Antibody swaps against a DUF4158 domain-containing protein

The target is a DUF4158 domain-containing protein from an unclassified Clostridium: MIKDFNLNLRELQLVYNKSNEAKIGFAVLYKYLQNYGKFPESKEAVSEKSIEFIAKQLKIDGKTYLNYDFNSRNAFFHKEQIREELCFREYSKNDMESIKE

The starting antibody, heavy chain (HC) first and light chain (LC) second: VH: EVQLQESGPSLVKPSQTLSLTCSVTGDSVDDTSWSWIRKFPGNKLEYMGYINTLGDAYYHPSLKSRISITRDTSKNQYYLQLNSVTTEDTATYYCARLQFDYWGQGTSVTVSS VL: DIVLTQSPATLSVTPGDSVSLSCRASQSLSKNLHWYQQKSHESPRLLIKYASQLMSGIPSRFSGSGSGTDFTLSINSVETEDFGMYFCQQSDGNHVTFGGGTKLEIK

A model of the two together, with the target as the first chain:
């Protein structure tokens, strides 16, 4: 469970490129889609332990996650980037149905 | 503002251990992730590995039996050890931030009898 | 490992010429391809990240394009300070690869 939110080199490079206010939110969207085939319905769908683990890996305050708006224009662009990065349409047609926005 | 500087020996004998230090200023070594890269004669670049904020290191598969990357947060330094060197390890060694936006100046290492 | 093939290996030009350097990947990278310049006796310098995003402080004569497997670095009106090596780079998981480089030299 917690190891599902480990950030490898490619993932760290993507996250480090984001503003500090967006790093945890971006990482959450990325790892959640990677592990579960869909974006989380809400910020509460992601466990507090997973948030703290991501915050620790990034060495930033976990509270910055509270200010990341999953429904913002910024989050919309992040979701599109994450879909491209994960090449999601190459993995499963069933998983494509779960990515409906 | 972030600056990296490599230091260590310029000559190492075959079968010995190459040890290099990267001194970091303008950033804390435990606040982000840090890499070692080398450039062989002939201008070929090889990524060697990195250390993350948790102190966990990850290595190129061809090197993982003989490489170690560690850090000392009190000195704001991180280190490369490469065991059992051969002449094929002759290269310029660079430290760099994981984003590859800041690099050290590089240090030339020759492995020779 | 993902292979990055750069062409040409050497490009001889006169200052003022416009040039394009190619990087071809063995599998799709989307836009996760980055370009570096390395002049003699210097460290690599990141020019362009994510195929087309010009780094701060890099002259606007540099541009990048491409997606998937074919990427191009373009230099509009080469200046004498631009001669040197150019490398492309990608990351996949914990693995990083660089292209073999293109040497840009004065004709």
């Amino acid at each position: 469970m917690i190891k599902d939110f480990n950030l490898n080199l490619r993932e760290l490079q993507l996250v480090y490129n984001k503003s500090n206010e967006a790093k945890i939110g971006f990482a959450v969207l990325y790892k959640y889609l990677q592990n579960y085939g869909k974006f989380p319905e809400s910020k509460e769908a992601v466990s507090e332990k997973s948030i703290e683990f991501i915050a620790k890996q990034l060495k930033i305050d976990g509270k910055t996650y509270l200010n990341y708006d999953f429904n913002s224009r910024n989050a919309f662009f992040h979701k599109e980037q994450i879909r491209e990065e994960l090449c999601f349409r190459e993995y499963s047609k069933n998983d494509m149905e779960s990515i409906k926005e | 503002e972030v600056q990296l500087q490599e230091s260590g020996p310029s000559l190492v004998k075959p079968s010995q251990t190459l040890s290099l230090t990267c001194s970091v200023t303008g950033d804390s070594v435990d606040d982000t992730s840090w890499s070692w890269i080398r450039k062989f004669p002939g201008n070929k670049l090889e990524y060697m590995g990195y250390i993350n904020t948790l102190g966990d290191a990850y290595y190129h598969p061809s090197l993982k039996s003989r490489i170690s990357i560690t850090r000392d947060t009190s000195k704001n330094q991180y280190y490369l050890q490469l065991n059992s060197v051969t002449t094929e390890d002759t290269a310029t060694y660079y430290c760099a931030r994981l984003q590859f936006d800041y690099w050290g100046q590089g240090t030339s290492v020759t492995v020779s009898s | 490992d993902i292979v990055l093939t750069q062409s040409p290996a050497t490009l001889s030009v006169t200052p003022g010429d416009s040039v394009s350097l190619s990087c071809r990947a063995s599998q799709s990278l989307s836009k996760n391809l980055h370009w570096y310049q390395q002049k003699s006796h210097e460290s690599p310098r990141l020019l362009i990240k994510y195929a087309s995003q010009l780094m701060s402080g890099i002259p606007s004569r540099f541009s990048g394009s491409g997606s998937g497997t074919d990427f191009t670095l373009s230099i509009n009106s080469v200046e004498t300070e631009d001669f040197g090596m150019y490398f492309c780079q990608q990351s996949d998981g914990n693995h990083v690869t660089f292209g073999g480089g293109t040497k840009l030299e004065i004709k």

Every structure and every binding effect described here is a computed estimate that only experiments could confirm.

1. What happens when both chains lose a tyrosine at position 50, counting straight along each chain, with HC Tyr50 to Leu and LC Tyr50 to Ser? In the starting design, which is the first baseline, the HC Tyr50 side chain hydrogen-bonds to the backbone of the target's Leu9 and packs against that residue, while LC Tyr50 rests on the target's Leu14. The pair comes out far behind in the prediction, and the baseline stays as it was. The model no longer settles on a reliable placement, so there are no new contacts to read. Both swaps remove an aromatic ring and a hydroxyl, which may be the cause, but the step cannot say which loss matters more.

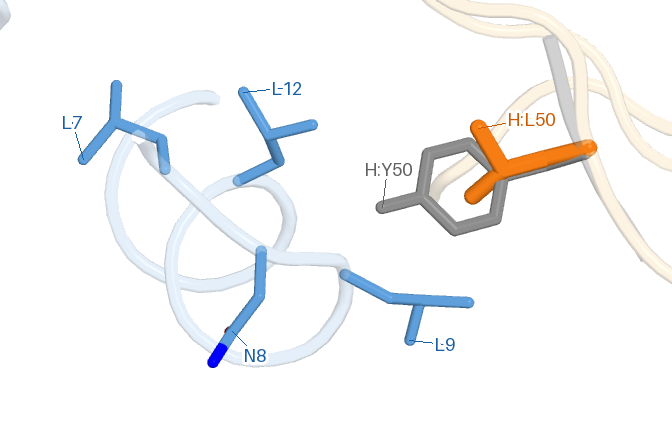
HC Tyr50 to Leu laid onto the earlier pose, with the old side chain gray, the new one orange and the target's Leu7, Asn8, Leu9 and Leu12 blue. Each close-up shows one of several predicted models, with close polar atoms joined by dashes; some don't hold up in repeat predictions, and the text doesn't count them.

2. Can a leucine be reshaped and a serine stiffened, with HC Leu98 to Ile and LC Ser91 to Pro? HC Leu98 sits among the target's Leu9, Leu12, Gln13 and Tyr16, and its backbone hydrogen-bonds to Gln13. LC Ser91 packs on the target's Arg10 and hydrogen-bonds to Gln13. Together the swaps are predicted to impair binding severely, so the baseline is kept. Again no dependable pose emerges. Proline has no hydroxyl to replace serine's hydrogen bond, which probably hurts, though the isoleucine may share the blame.

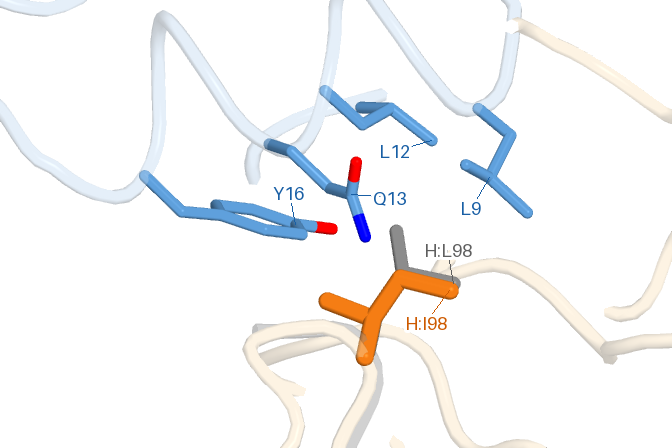
HC Leu98 to Ile laid onto the earlier pose, near the target's Leu9, Leu12, Gln13 and Tyr16.

3. Does HC Tyr50 need its hydroxyl, and can LC Gly93 carry a large charged side chain? The swaps are HC Tyr50 to Phe and LC Gly93 to Arg. The tyrosine bonds to the backbone of the target's Leu9 and packs there; the glycine pairs backbone to backbone with the target's Arg10. The prediction barely moves, and the baseline remains. Phe50 still packs on Leu9 without the hydrogen bond. LC Arg93 keeps the backbone pairing, extends it to Leu9 and lies along the target's Lys93, but also comes near Arg89, which has the same charge. The retained aromatic ring may be why HC position 50 copes here.

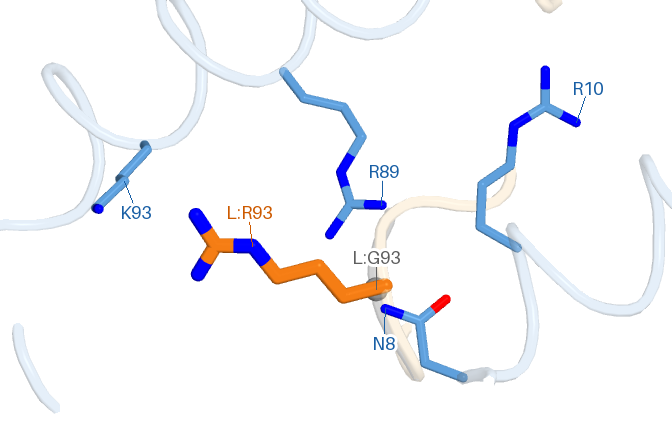
LC Gly93 to Arg, with the old binder laid onto the new pose, near the target's Asn8, Arg10, Arg89 and Lys93.

4. What if one serine shrinks and another becomes greasy, with HC Ser33 to Ala and LC Ser30 to Leu? HC Ser33 hydrogen-bonds to the target's Tyr16 and packs on it, whereas LC Ser30 has only slight contact with the target's Glu84. This design comes out ahead in the prediction, so both swaps are carried into the new baseline. HC Ala33 now only grazes Leu12, but LC Leu30 packs on Glu84, Glu85 and Phe88. Elsewhere, LC Ser28 reaches Phe88 and HC Gln99 gains packing on Gln13 and a hydrogen bond to its backbone, while LC Val96 loses its packing on Leu9. The larger, nonpolar leucine plausibly helps by covering Phe88, though the two swaps were never separated.

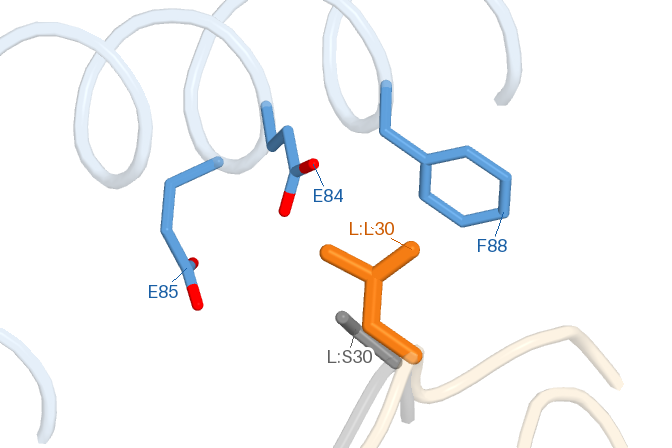
LC Ser30 to Leu near the target's Glu84, Glu85 and Phe88.

5. Is an acidic side chain useful at LC position 93, tried as LC Gly93 to Asp alongside LC Ser28 to Gly? In the baseline, LC Ser28 packs on the target's Phe88, and LC Gly93 pairs through its backbone with Arg10. The combination is predicted to be harmless, with no real gain, and the baseline holds. Asp93 forms a salt bridge with Arg89, hydrogen-bonds to Asn8 and pairs through its backbone with Leu9 and Arg10. HC Thr32 also bonds to Tyr16 and LC Val96 packs on Leu9 again. Against that, Gly28 only brushes Phe88, and HC Gln99 loses its contacts with Gln13. These losses may offset the new opposite-charge pairing.

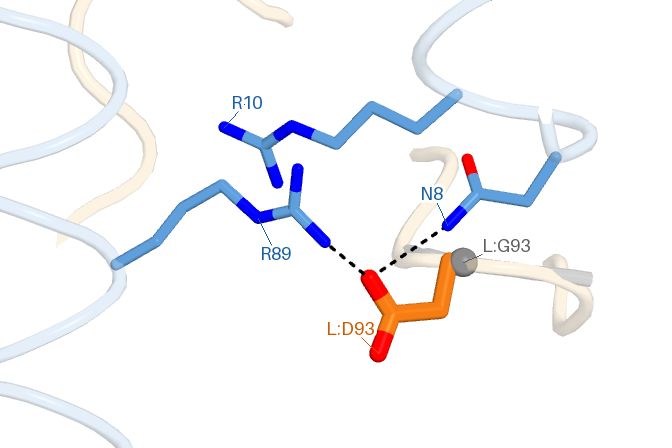
LC Gly93 to Asp near the target's Asn8, Arg10 and Arg89.

6. Could HC position 50 hold a negative charge instead of a ring? HC Tyr50 to Asp is tried with HC Arg97 to Thr. The tyrosine still bonds to the backbone of the target's Leu9 and packs on it; the arginine has no lasting contact with the target. The result is a large predicted loss, and the baseline is unchanged. The model finds no trustworthy pose. A small charged side chain is a poor substitute for an aromatic one against a leucine, which is a likely reason, although the loss of Arg97 could contribute.

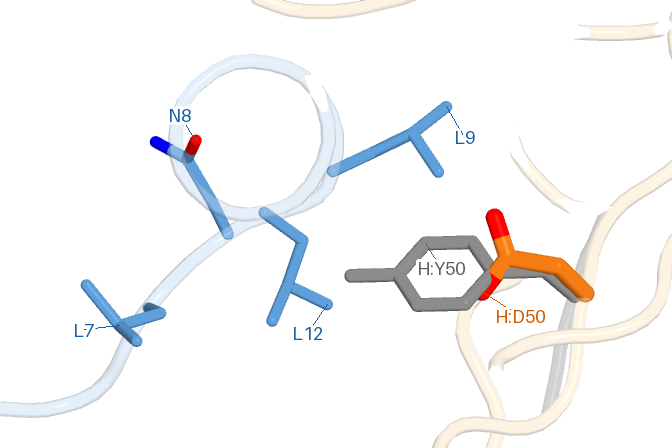
HC Tyr50 to Asp laid onto the earlier pose, near the target's Leu7, Asn8, Leu9 and Leu12.

7. Would a long, flexible, nonpolar side chain do better there, with HC Tyr50 to Met and LC Leu29 to Tyr? HC Tyr50 has the same two contacts with the target's Leu9, and LC Leu29 has no steady contact with the target. The modelled interface deteriorates badly, and the baseline stays. Once more the placement is too uncertain to give contacts. Methionine is nonpolar but lacks both ring and hydroxyl, which may explain the drop; the added LC tyrosine cannot be cleared.

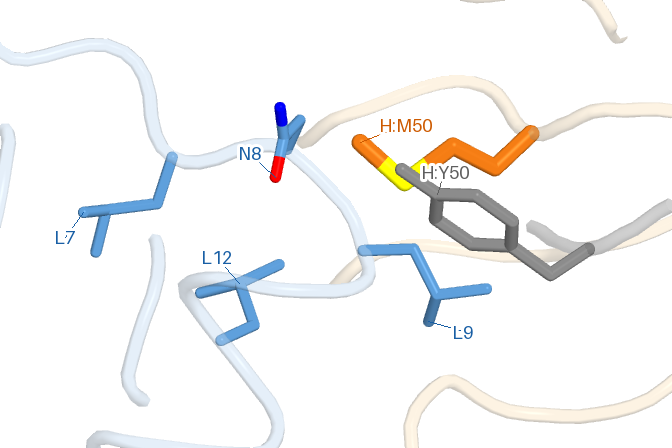
HC Tyr50 to Met near the target's Leu7, Asn8, Leu9 and Leu12.

8. How much do two acidic residues matter, one on each chain, when HC Asp30 becomes Asn and LC Asp92 becomes Leu? HC Asp30 forms a salt bridge with the target's Lys59, and LC Asp92 forms one with Arg89. The change is predicted to be very harmful, so the baseline stands. HC Asn30 has only slight contact with Lys59, and LC Leu92 hardly reaches Arg10. HC Asp31 loses its salt bridge with Lys59 too, and HC Thr53 and Gln99 lose hydrogen bonds to the backbones of Lys56 and Gln13. New packing by HC Thr53 on Lys59 and LC Val96 on Leu9 does not make up for this. Lost charge pairing is the likely reason, with the share of each swap unknown.

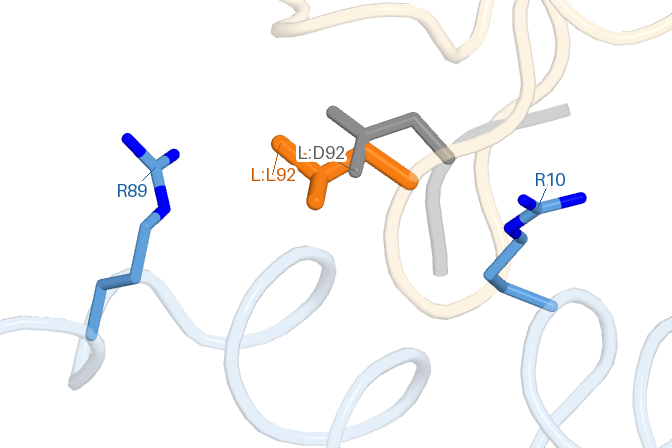
LC Asp92 to Leu near the target's Arg10 and Arg89.

9. Do close relatives serve as well, with HC Leu54 to Met and LC Asn94 to Ser? HC Leu54 packs on the target's Phe53, Lys56 and Gln57. LC Asn94 hydrogen-bonds to the backbone of Leu9. The design falls far behind in the prediction, leaving the baseline in place. Met54 keeps all three neighbors, while Ser94 only skims Asn8 and Leu9. Serine's shorter side chain may fail to keep the hydrogen bond, so suspicion leans toward LC position 94, without proof.

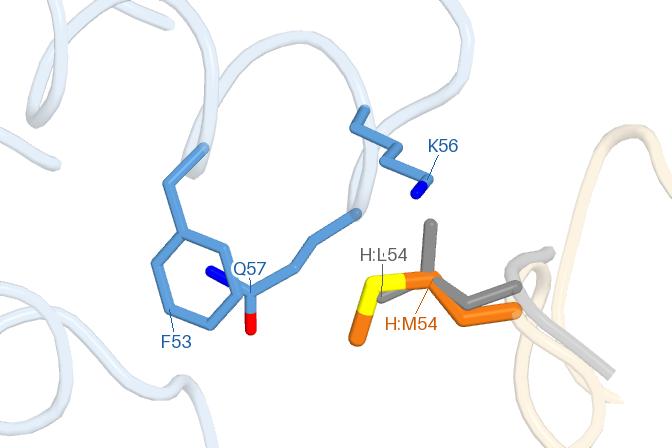
HC Leu54 to Met near the target's Phe53, Lys56 and Gln57.

10. Can nonpolar side chains replace polar ones on the light chain, with LC Tyr50 to Leu and LC Asp92 to Met? LC Tyr50 packs on the target's Asn17, and LC Asp92 has its salt bridge with Arg89. A heavy predicted loss follows, and neither swap is kept. Leu50 and Met92 each make only slight contact with Arg10, and LC Lys49 gives up its hydrogen bond to Asn17. Methionine cannot pair with Arg89 by charge, a probable part of the problem.

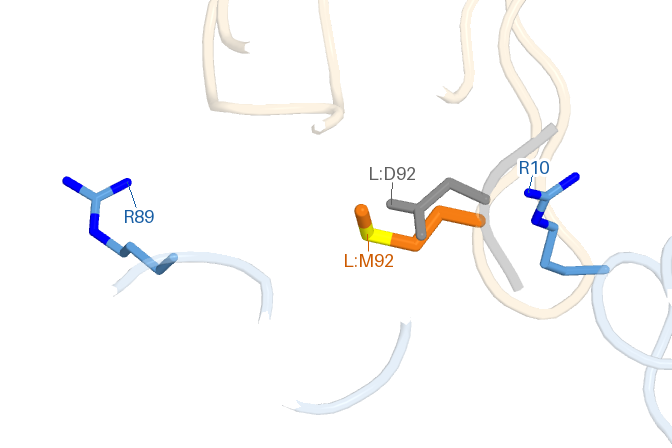
LC Asp92 to Met near the target's Arg10 and Arg89.

11. What do a new positive charge and a bulky ring bring, with LC Asn32 to Lys and LC Asp92 to Trp? LC Asn32 packs on the target's Arg10 and hydrogen-bonds to Glu85; LC Asp92 pairs with Arg89. The two are predicted to impair binding greatly, and the baseline persists. Yet new contacts are plentiful: Lys32 forms a salt bridge with Glu85, and Trp92 packs on Glu85, Phe88, Arg89 and Ser92, with a backbone hydrogen bond to Arg89. Meanwhile LC Gly93 loses its backbone pairing with Arg10, and LC Asn94 its bond to the backbone of Leu9. Tryptophan's bulk may disturb these neighbors.

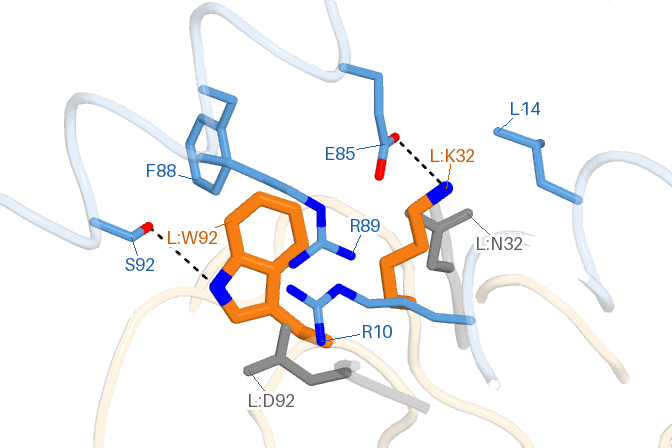
LC Asp92 to Trp and LC Asn32 to Lys near the target's Arg10, Leu14, Glu85, Phe88, Arg89 and Ser92.

12. Can the heavy chain trade a charge for grease and grease for polarity, with HC Asp31 to Met and HC Leu98 to Asn? HC Asp31 forms a salt bridge with the target's Lys59. HC Leu98 packs on Leu12, Gln13 and Tyr16, and its backbone bonds to Gln13. The modelled interface worsens sharply, so the baseline does not move. Met31 packs on Lys59, joined by HC Asp30 and Thr53, but Thr53 loses its hydrogen bond to the backbone of Lys56. Asn98 keeps the backbone bond to Gln13 and none of the packing, as might be expected when a polar side chain replaces a nonpolar one.

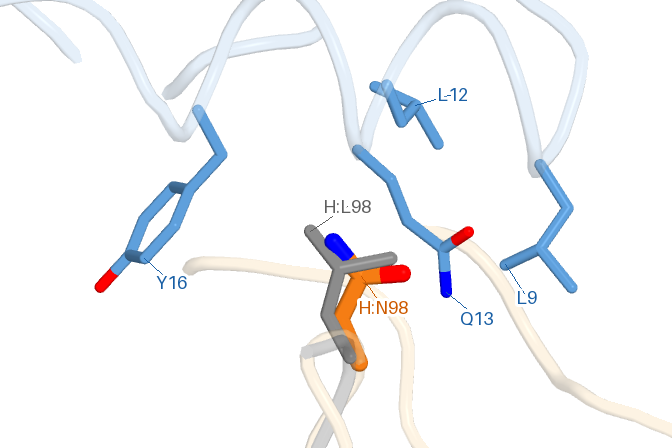
HC Leu98 to Asn near the target's Leu9, Leu12, Gln13 and Tyr16.

13. Is a ring better than leucine at LC position 30, and a positive charge better than tyrosine at LC position 50? The swaps are LC Leu30 to Phe and LC Tyr50 to Arg. Leu30 packs on the target's Glu84, Glu85 and Phe88; Tyr50 packs on Asn17. The pair comes out behind, plainly though not drastically, and the baseline is retained. Phe30 keeps only Glu84, while Arg50 gains a salt bridge with Glu85. That attraction between opposite charges apparently does not repay the lost packing.

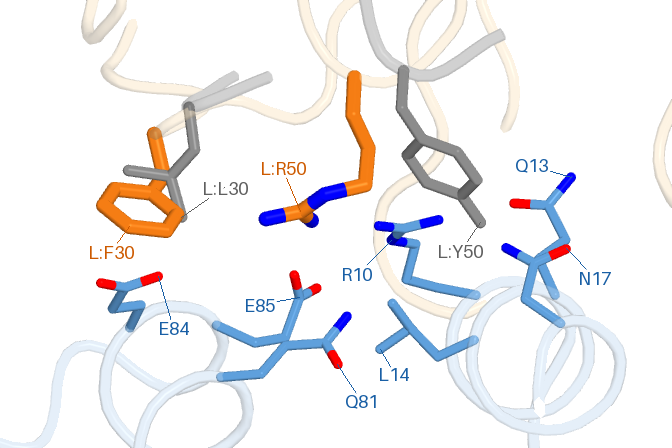
LC Leu30 to Phe and LC Tyr50 to Arg near the target's Arg10, Gln13, Leu14, Asn17, Gln81, Glu84 and Glu85.

14. What can be expected from swaps at the quiet edges, HC Gly55 to Glu and LC Val96 to Ala? HC Gly55 has no lasting contact with the target, and LC Val96 makes only slight contact with Leu9. This version is predicted to improve binding, and both swaps join the baseline. Glu55 still has no steady partner, and Ala96 touches Leu9 as lightly as before; the one listed gain is HC Thr53 packing on Lys59. These contacts do not really explain the improvement.

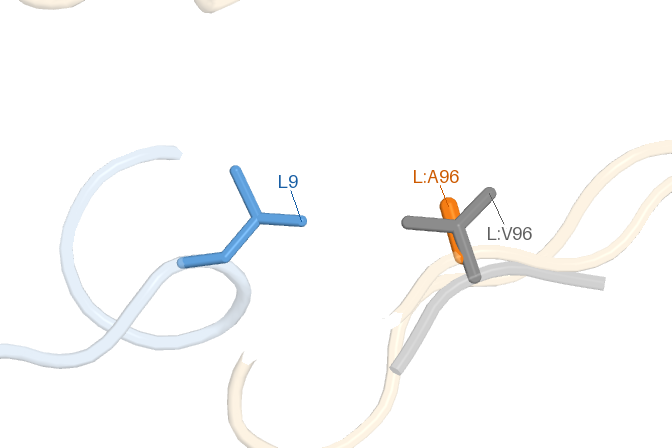
LC Val96 to Ala near the target's Leu9.

15. Does HC position 31 need its charge, and can LC position 32 take one, with HC Asp31 to Thr and LC Asn32 to Asp? HC Asp31 has its salt bridge with the target's Lys59, and LC Asn32 hydrogen-bonds to Glu85. The forecast is essentially level, so the baseline stays put. Thr31 packs on Lys59, HC Thr53 no longer does, and LC Asp32 lies close to the like-charged Glu85. One might expect a penalty from the altered charges; the contacts do not show why none appears.

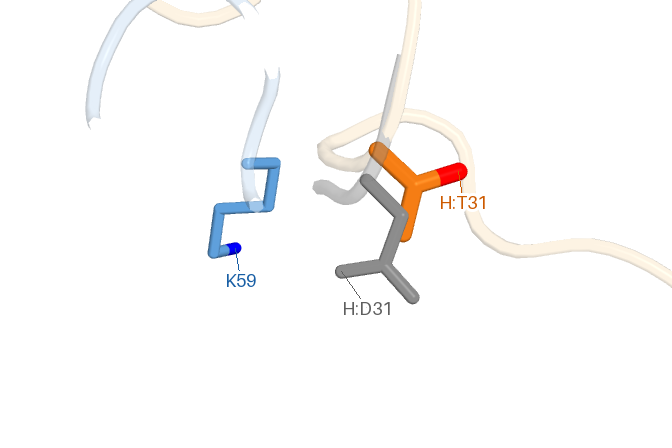
HC Asp31 to Thr near the target's Lys59.

16. Finally for these two sites, what do a shorter heavy-chain side chain and a larger light-chain one do, with HC Leu54 to Val and LC Ser28 to Tyr? HC Leu54 packs on the target's Phe53, Lys56 and Gln57, while LC Ser28 has no steady contact. The outcome is a clear predicted loss, and the baseline remains. Val54 keeps only Lys56, whereas Tyr28 gains packing on Phe88. Valine's smaller size probably costs the other two contacts, and the tyrosine does not compensate.

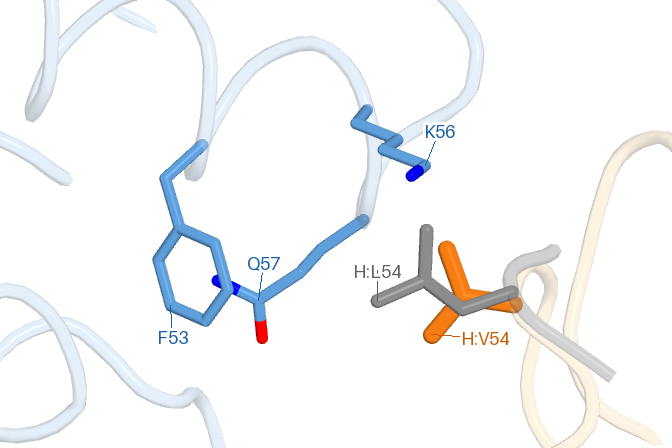
HC Leu54 to Val near the target's Phe53, Lys56 and Gln57.

The best design overall is the baseline set at step 14, which carries HC Ser33 to Ala, HC Gly55 to Glu, LC Ser30 to Leu and LC Val96 to Ala, and is predicted to bind better than the starting antibody: VH: EVQLQESGPSLVKPSQTLSLTCSVTGDSVDDTAWSWIRKFPGNKLEYMGYINTLEDAYYHPSLKSRISITRDTSKNQYYLQLNSVTTEDTATYYCARLQFDYWGQGTSVTVSS VL: DIVLTQSPATLSVTPGDSVSLSCRASQSLLKNLHWYQQKSHESPRLLIKYASQLMSGIPSRFSGSGSGTDFTLSINSVETEDFGMYFCQQSDGNHATFGGGTKLEIK

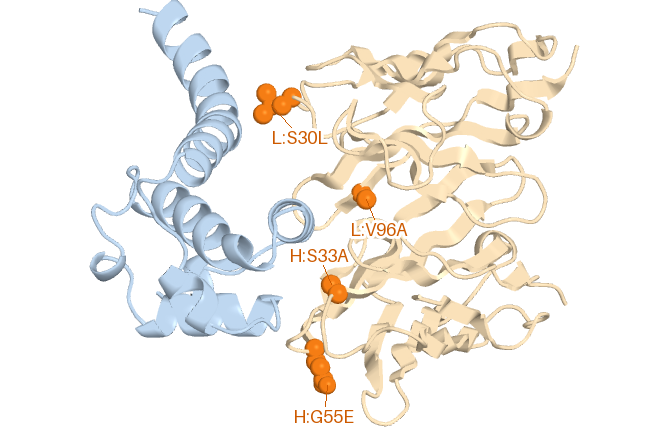
The whole final complex, with the target pale blue, the binder pale orange and the side chains that differ from the start shown as orange spheres.

What does this target want from a binder? The predictions favor an aromatic residue at HC position 50, against the target's Leu9: phenylalanine is tolerated, while leucine, methionine and aspartate all accompany large losses. They favor leucine at HC position 98, facing Leu12, Gln13 and Tyr16, and at HC position 54, over Phe53, Lys56 and Gln57. Near Lys59, an acidic HC Asp30 looks valuable, while HC position 31 accepts threonine.

On the light chain, Tyr50, Ser91 and Asn94 are best kept, and leucine suits position 30 beside Glu84 and Glu85. Every replacement of LC Asp92 tried, whether leucine, methionine or tryptophan, goes with a large loss, although its salt bridge with Arg89 is not a steady feature of the final model. LC position 93 is more forgiving, taking arginine or aspartate without clear change. What to avoid is trading these aromatic, nonpolar or acidic side chains for ones of another character, or assuming that extra contacts mean a better prediction. Because the swaps came in pairs, each of these lessons is a lead rather than a proven rule.